The binder covers a patch of a bacterial tail fiber assembly protein formed by a short stretch of strand, the face of a neighboring helix and the loops around them. It is a 64-residue minibinder that meets this surface mainly through its second helix.

Target sequence: MTIKFSVKTQAFYDDNTDAIPDDAAVVTHEQHISLISGMNDGERRVYIGTDGELTLSDSKPSQWHTWDSDTNEWVISADAQIKLADDEKSRLTQEANDYINSKQWPGKAAMGRLKDTEKSLYNIWLDYLDSIEAVDVSTAPDIKWPKQPDM

Starting binder: ELREALSEFIKLIEYVEKKFGEEYGEKYRFVYNIIMFAIYTGDEEYEEEFEEFYDELLEFIKSQ

Co-folded model of the target and the binder:
Amino acid sequence: MTIKFSVKTQAFYDDNTDAIPDDAAVVTHEQHISLISGMNDGERRVYIGTDGELTLSDSKPSQWHTWDSDTNEWVISADAQIKLADDEKSRLTQEANDYINSKQWPGKAAMGRLKDTEKSLYNIWLDYLDSIEAVDVSTAPDIKWPKQPDM
Amino acid sequence: ELREALSEFIKLIEYVEKKFGEEYGEKYRFVYNIIMFAIYTGDEEYEEEFEEFYDELLEFIKSQ
Repeated sequence: MTIKFSVKTQAFYDDNTDAIPDDAAVVTHEQHISLISGMNDGERRVYIGTDGELTLSDSKPSQWHTWDSDTNEWVISADAQIKLADDEKSRLTQEANDYINSKQWPGKAAMGRLKDTEKSLYNIWLDYLDSIEAVDVSTAPDIKWPKQPDM
Repeated sequence: ELREALSEFIKLIEYVEKKFGEEYGEKYRFVYNIIMFAIYTGDEEYEEEFEEFYDELLEFIKSQ
């Protein structure tokens, strides 16, 4: 029984398989064991190294990574980059609001109790929040995040 | 038989990848590779687990 492996599909095929990819190459039993073991350990991918040999990649770094077969690298997908940027936008917003609330500025503003210095600082942080809201996450990863004011 | 089911499984994976994107097939390709290896080592412990993944993939396709 002959086993072949396709780098294109990242899969093994035997002689009974209906449609074997045209890039599939014969592997020895020892290679089959070695490759499946490495692919199981860390969701590694297989590629053709500079020596022409089937080579195991590094472990998949995170759930956000996908394998780029053109460069033989783990990359963060475009959708994942937008998701991660949206998460960062939310984190920065929450952090700014937590700081503003820790200073009791909204309540002081409502009761007319803001000092002039507090009003100036509160406006700086509100401008920062406006800048965060204006960030277009669809431009990830090429996002220029606004600079957080000094605490 | 298991081999015939496996041959159908890879076709379903290819369908899902073509229609929805390669990321949707990645988990199932890994399962496919494990079962292919289990067949050649004579390990039948994975049959029930394979059926669960096969059914999961079918349910995913139906839910779309």

All structures and effects on binding here are computational judgments from a modelled interface, not measurements. Each round tests a mutation on the current lead, initially the starting binder.

Round 1. Binder Y40, in helix 2, rests against target M1 and I3. How does Y40H change affinity for the target?

Prediction: Probably raises it, and the variant becomes the current lead. Histidine keeps those contacts and adds a hydrogen bond to target D14. The smaller ring seems to place a polar group well for that carboxylate.

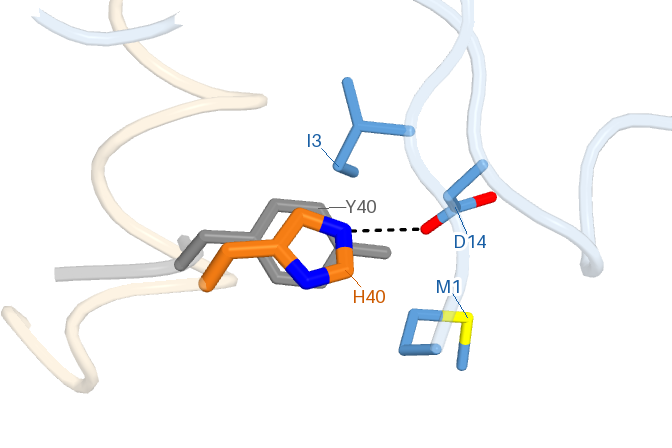
Y40H beside target M1, I3 and D14, with the old side chain gray, the new one orange and target residues blue. Only one of the repeated predictions is pictured each time, with dashes for its possible hydrogen bonds; the discussion ignores those that don't recur across predictions.

Round 2. Binder E26, in helix 2, forms a salt bridge with target R45. Evaluate E26M: better binder, worse binder, or equivalent?

Prediction: Worse binder. Methionine lies against target E43 and R45 but cannot pair charges, which probably explains the drop. Elsewhere, binder R3 gains contact with target N16, while binder K11 loses its salt bridge to target D18.

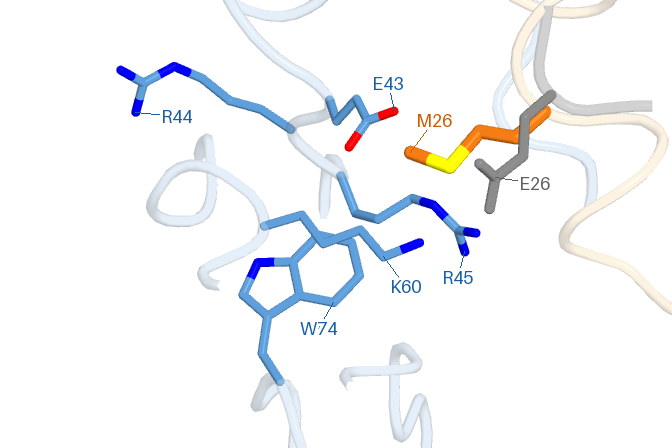
E26M with target E43, R44, R45, K60 and W74.

Round 3. Binder F30, in helix 2, grazes target M39 and N40. Indicate whether F30W raises, lowers, or preserves binding.

Prediction: Preserves it, so the lead stays. Tryptophan spreads across target I36, M39, N40 and D41. There is apparently room for a larger ring, but little reward for it.

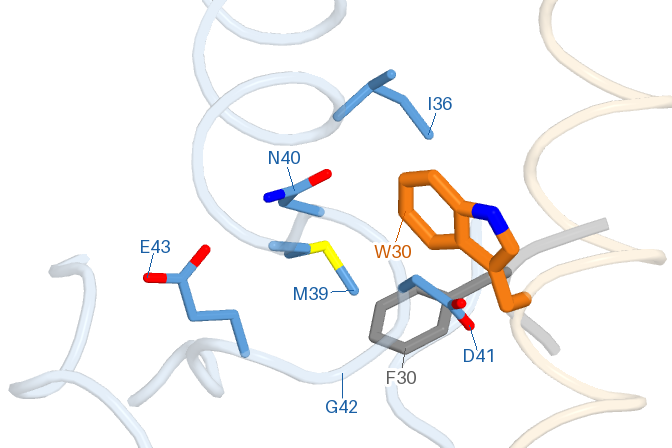
F30W with target I36 and M39 through E43.

Round 4. Binder Y32, in helix 2, covers target A11 and hydrogen-bonds to the backbone of target F12. Briefly: Y32E and binding?

Prediction: Impairs it severely. The model no longer places the binder with confidence, so new contacts cannot be read. A charged side chain is plausibly a poor substitute for an aromatic ring lying over the strand.

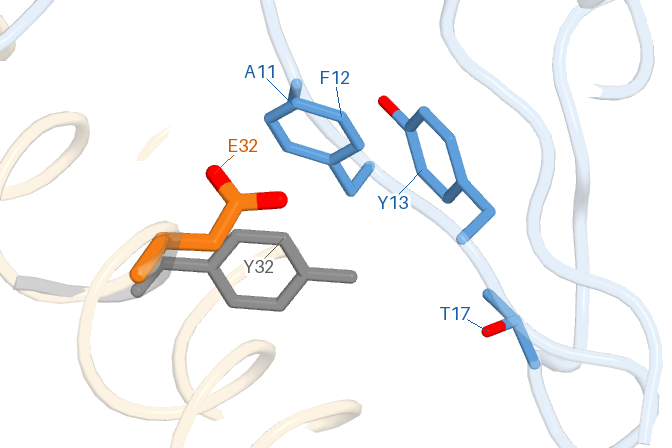
Y32E overlaid on the current lead's pose, with target A11, F12, Y13 and T17.

Round 5. Binder M36, in helix 2, touches target F12 and D14. Is the interaction likely to be reinforced by M36F?

Prediction: Yes, likely reinforced, and this becomes the current lead. Phenylalanine keeps both partners and also reaches target I3, Y13 and H32, although binder H40 loses touch with target M1. A broad, flat ring appears to fill this partly aromatic pocket better than a slender chain.

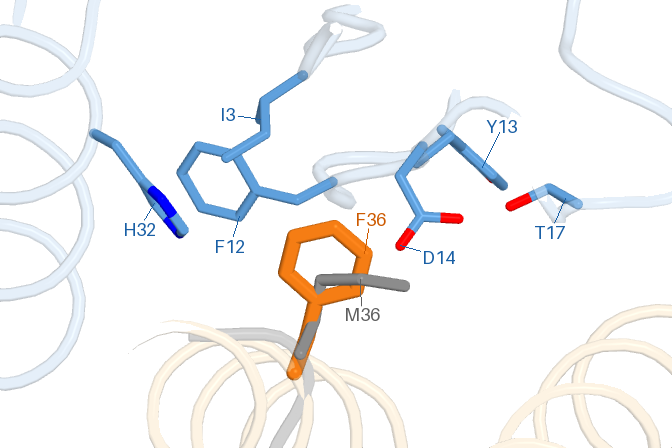
M36F among target I3, F12, Y13, D14, T17 and H32.

Round 6. Binder F37, in helix 2, leans on H32, I33 and I36 of the target helix. If we swap in F37L, does the binder hold on any differently?

Prediction: Yes, it loses much of its hold. Leucine still meets target H32 and I36 but misses I33, and a new contact between binder F30 and target D41 does not compensate. Spanning this helix face seems to take more reach than leucine has.

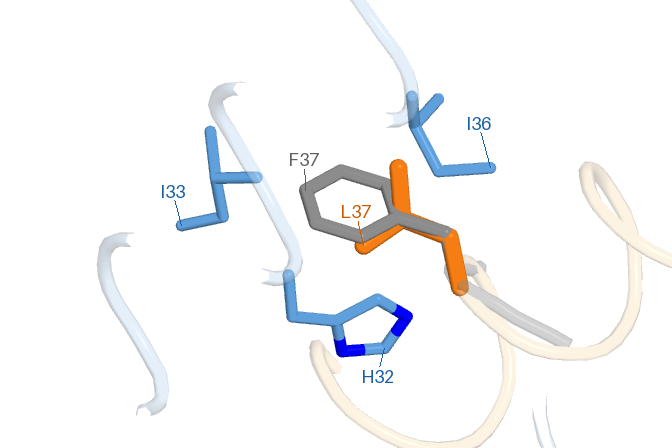
F37L facing target H32, I33 and I36.

Round 7. Binder N33, in helix 2, hydrogen-bonds to the backbone of target Q10 and F12 and nestles against target A11 and F12. How does N33I change affinity?

Prediction: Probably lowers it sharply, and no reliable bound arrangement emerges. Isoleucine's side chain cannot make hydrogen bonds, so it would presumably leave the strand's backbone groups without a partner.

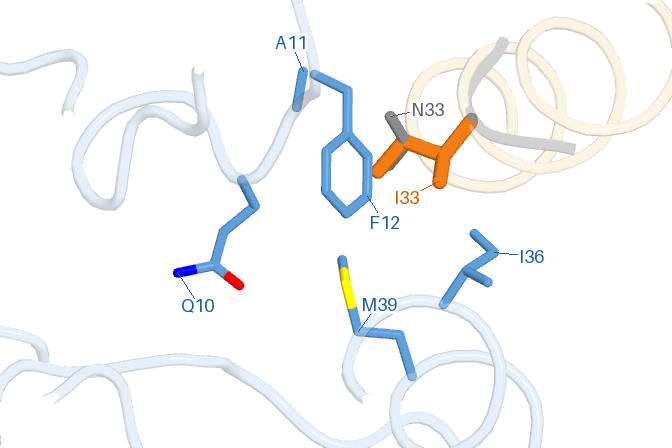
N33I overlaid on the current lead's pose, with target Q10, A11, F12, I36 and M39.

Round 8. Binder F36 sits among target I3, F12, Y13, D14 and H32. Evaluate F36I: better, worse, or equivalent?

Prediction: A much worse binder. Isoleucine only skims target I3, F12, D14 and H32, and loses Y13. Hydrophobicity alone seems insufficient, since this short, branched side chain leaves the pocket underfilled.

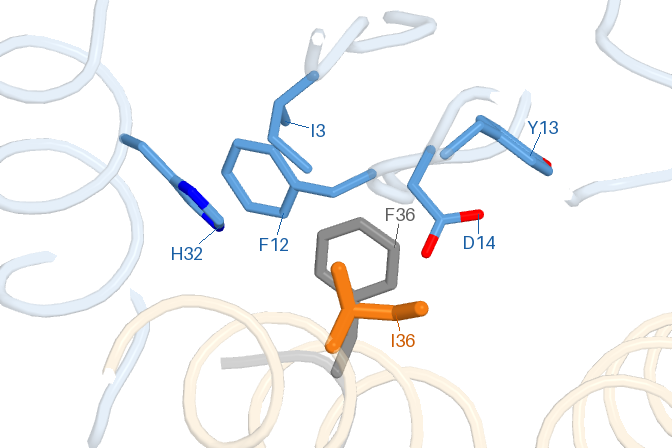
F36I among target I3, F12, Y13, D14 and H32.

Round 9. Binder R29, in helix 2, lies along target T9 and hydrogen-bonds to its backbone. Indicate whether R29H raises, lowers, or preserves binding.

Prediction: Lowers it. Histidine retains the hydrogen bond but no longer lies against T9, suggesting that arginine's long side chain contributes through packing too.

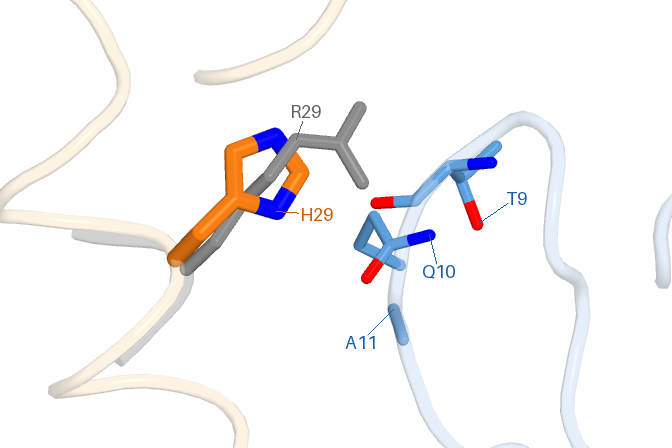
R29H near target T9, Q10 and A11.

Round 10. Binder Y32 still covers target A11 and bonds to the target F12 backbone. Briefly: Y32R and binding?

Prediction: Impairs it greatly. Arginine reproduces both interactions, and the only contact lost is binder R29's packing against target T9, so contacts hardly explain so large a drop. Together with Y32E, this suggests that the site prefers a neutral ring to either charge.

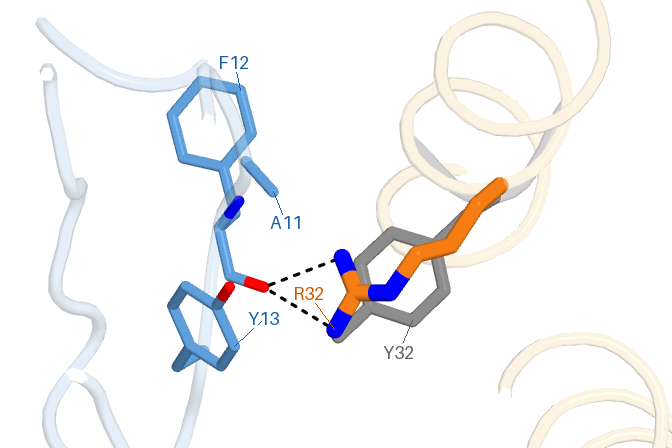
Y32R beside target A11, F12 and Y13.

Round 11. Binder I34, in helix 2, brushes target I36 and N40. Is the interaction likely to be reinforced by I34R?

Prediction: No, likely left as is, and the lead stays. Arginine makes only glancing contact with target I36. The position probably lies near enough to the rim for a charge to point into solvent.

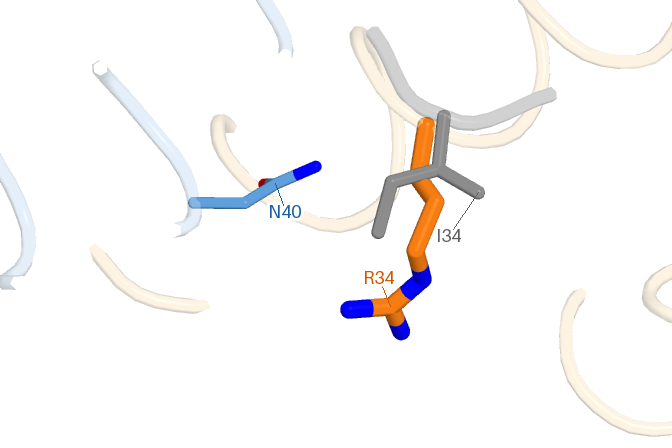
I34R near target N40.

Round 12. Binder E26 pairs with the positive charge of target R45. If we swap in E26Y, does the binder hold on any differently?

Prediction: Yes, it loses some hold. Tyrosine contacts target E43 and R45 and hydrogen-bonds to the target R44 backbone, while binder F30 settles against target M39. As with methionine, added contact apparently cannot replace the salt bridge.

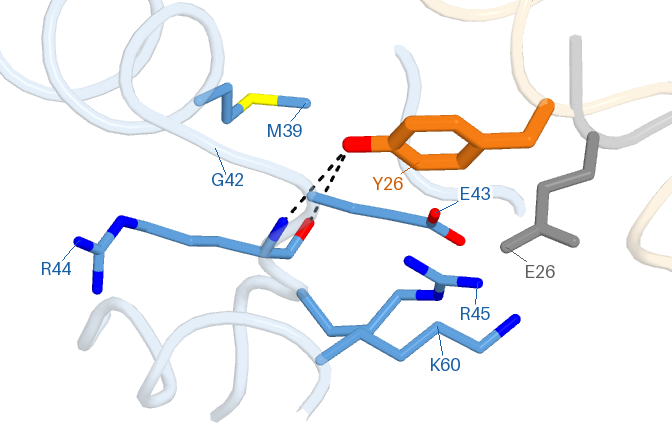
E26Y with target M39, G42 through R45, and K60.

Round 13. Binder N33 bonds through its amide to the backbone of target Q10 and F12. How does N33S change affinity?

Prediction: Probably lowers it drastically, leaving the binder's placement uncertain. Serine is polar, but its short hydroxyl side chain is unlikely to bridge both backbone sites. Taken with N33I, this points to asparagine's particular reach and bonding geometry.

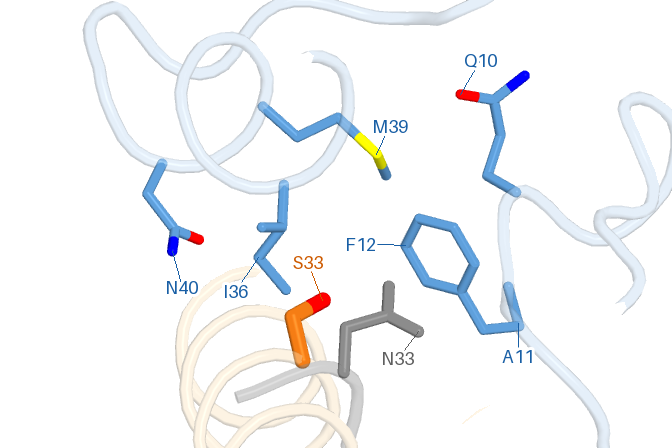
N33S overlaid on the current lead's pose, with target Q10, A11, F12, I36, M39 and N40.

Round 14. Binder I34 lightly touches target I36 and N40. Evaluate I34V: better, worse, or equivalent?

Prediction: Equivalent, so it is not adopted. Valine just reaches target I36, and binder F30 picks up target D41. With both a smaller and a charged residue tolerated, position 34 seems to contribute little.

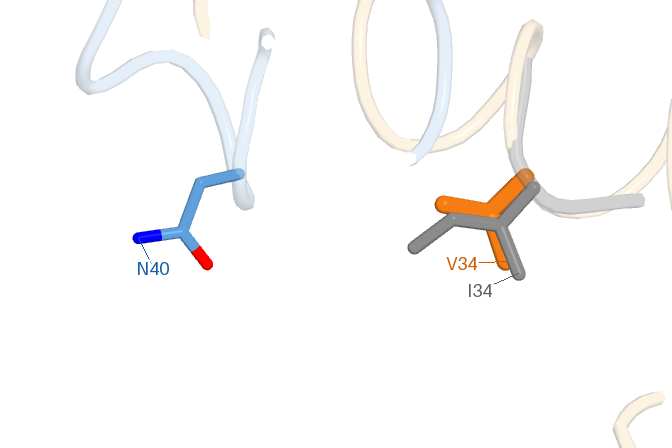
I34V near target N40.

Round 15. Binder I10, in helix 1, makes faint contact with target Y13. Indicate whether I10L raises, lowers, or preserves binding.

Prediction: Raises it, and the variant becomes the current lead. Leucine sits firmly against target Y13, and binder F30 gains contact with target M39, D41 and G42. Branching farther from the backbone may let leucine meet the ring more fully, and leucine also generally suits helices better.

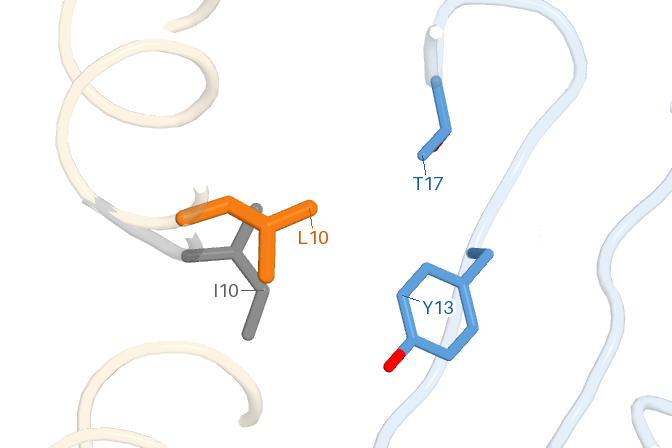
I10L beside target Y13 and T17.

Round 16. Binder D43, in a loop, has no lasting contact with the target. Briefly: D43L and binding?

Prediction: No appreciable effect, and the lead stays. Leucine finds no steady partner either, although binder I34 now meets target I36. The position is probably too far from the target for its chemistry to matter.

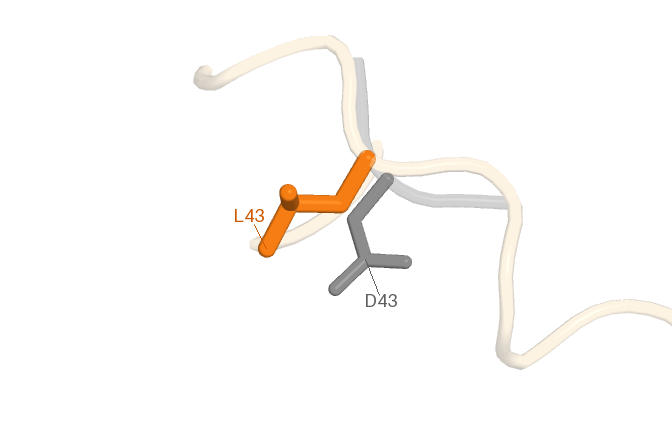
D43L, with no target residue close enough to be drawn.

Round 17. Binder F30 now lies against target M39, D41, G42 and R45. Is the interaction likely to be reinforced by F30H?

Prediction: No, likely left as is, and the mutation is not kept. Histidine trades those contacts for target N40. As with tryptophan, the partners shift with little consequence, suggesting a site that accepts various rings.

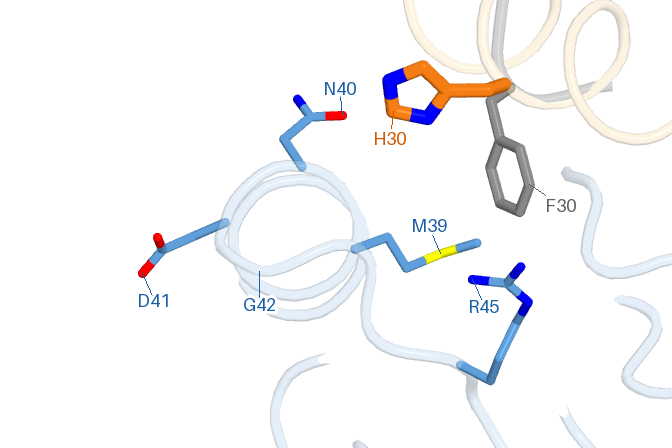
F30H with target M39, N40, D41, G42 and R45.

The best design overall carries I10L+M36F+Y40H. It is predicted to bind far better than the starting binder, with a confidently modelled interface.

Final binder: ELREALSEFLKLIEYVEKKFGEEYGEKYRFVYNIIFFAIHTGDEEYEEEFEEFYDELLEFIKSQ

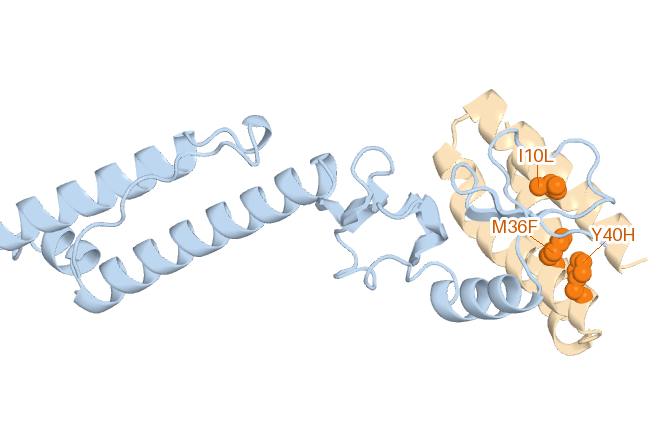
The whole final complex, with the target pale blue, the binder pale orange and side chains that differ from the start as orange spheres.

For this target, the predictions favor an interface built around binder positions 32, 33, 36 and 37. These call for tyrosine at 32 over target A11, asparagine at 33 to bond with the target's strand backbone, phenylalanine at 36 to fill the pocket by target F12 and H32, and phenylalanine at 37 across the target helix. Around that core, they favor binder H40 for target D14, L10 for target Y13, E26 for target R45 and R29 for target T9. Binder R3 and K11 also form salt bridges with target D14 and D18, though neither was varied.

The changes expected to weaken binding, and so to avoid, are a charge at binder position 32, loss of the amide at 33, smaller aliphatic residues at 36 or 37, neutral replacements at 26 and histidine at 29. Binder positions 30, 34 and 43 tolerate the substitutions tried, with no predicted gain.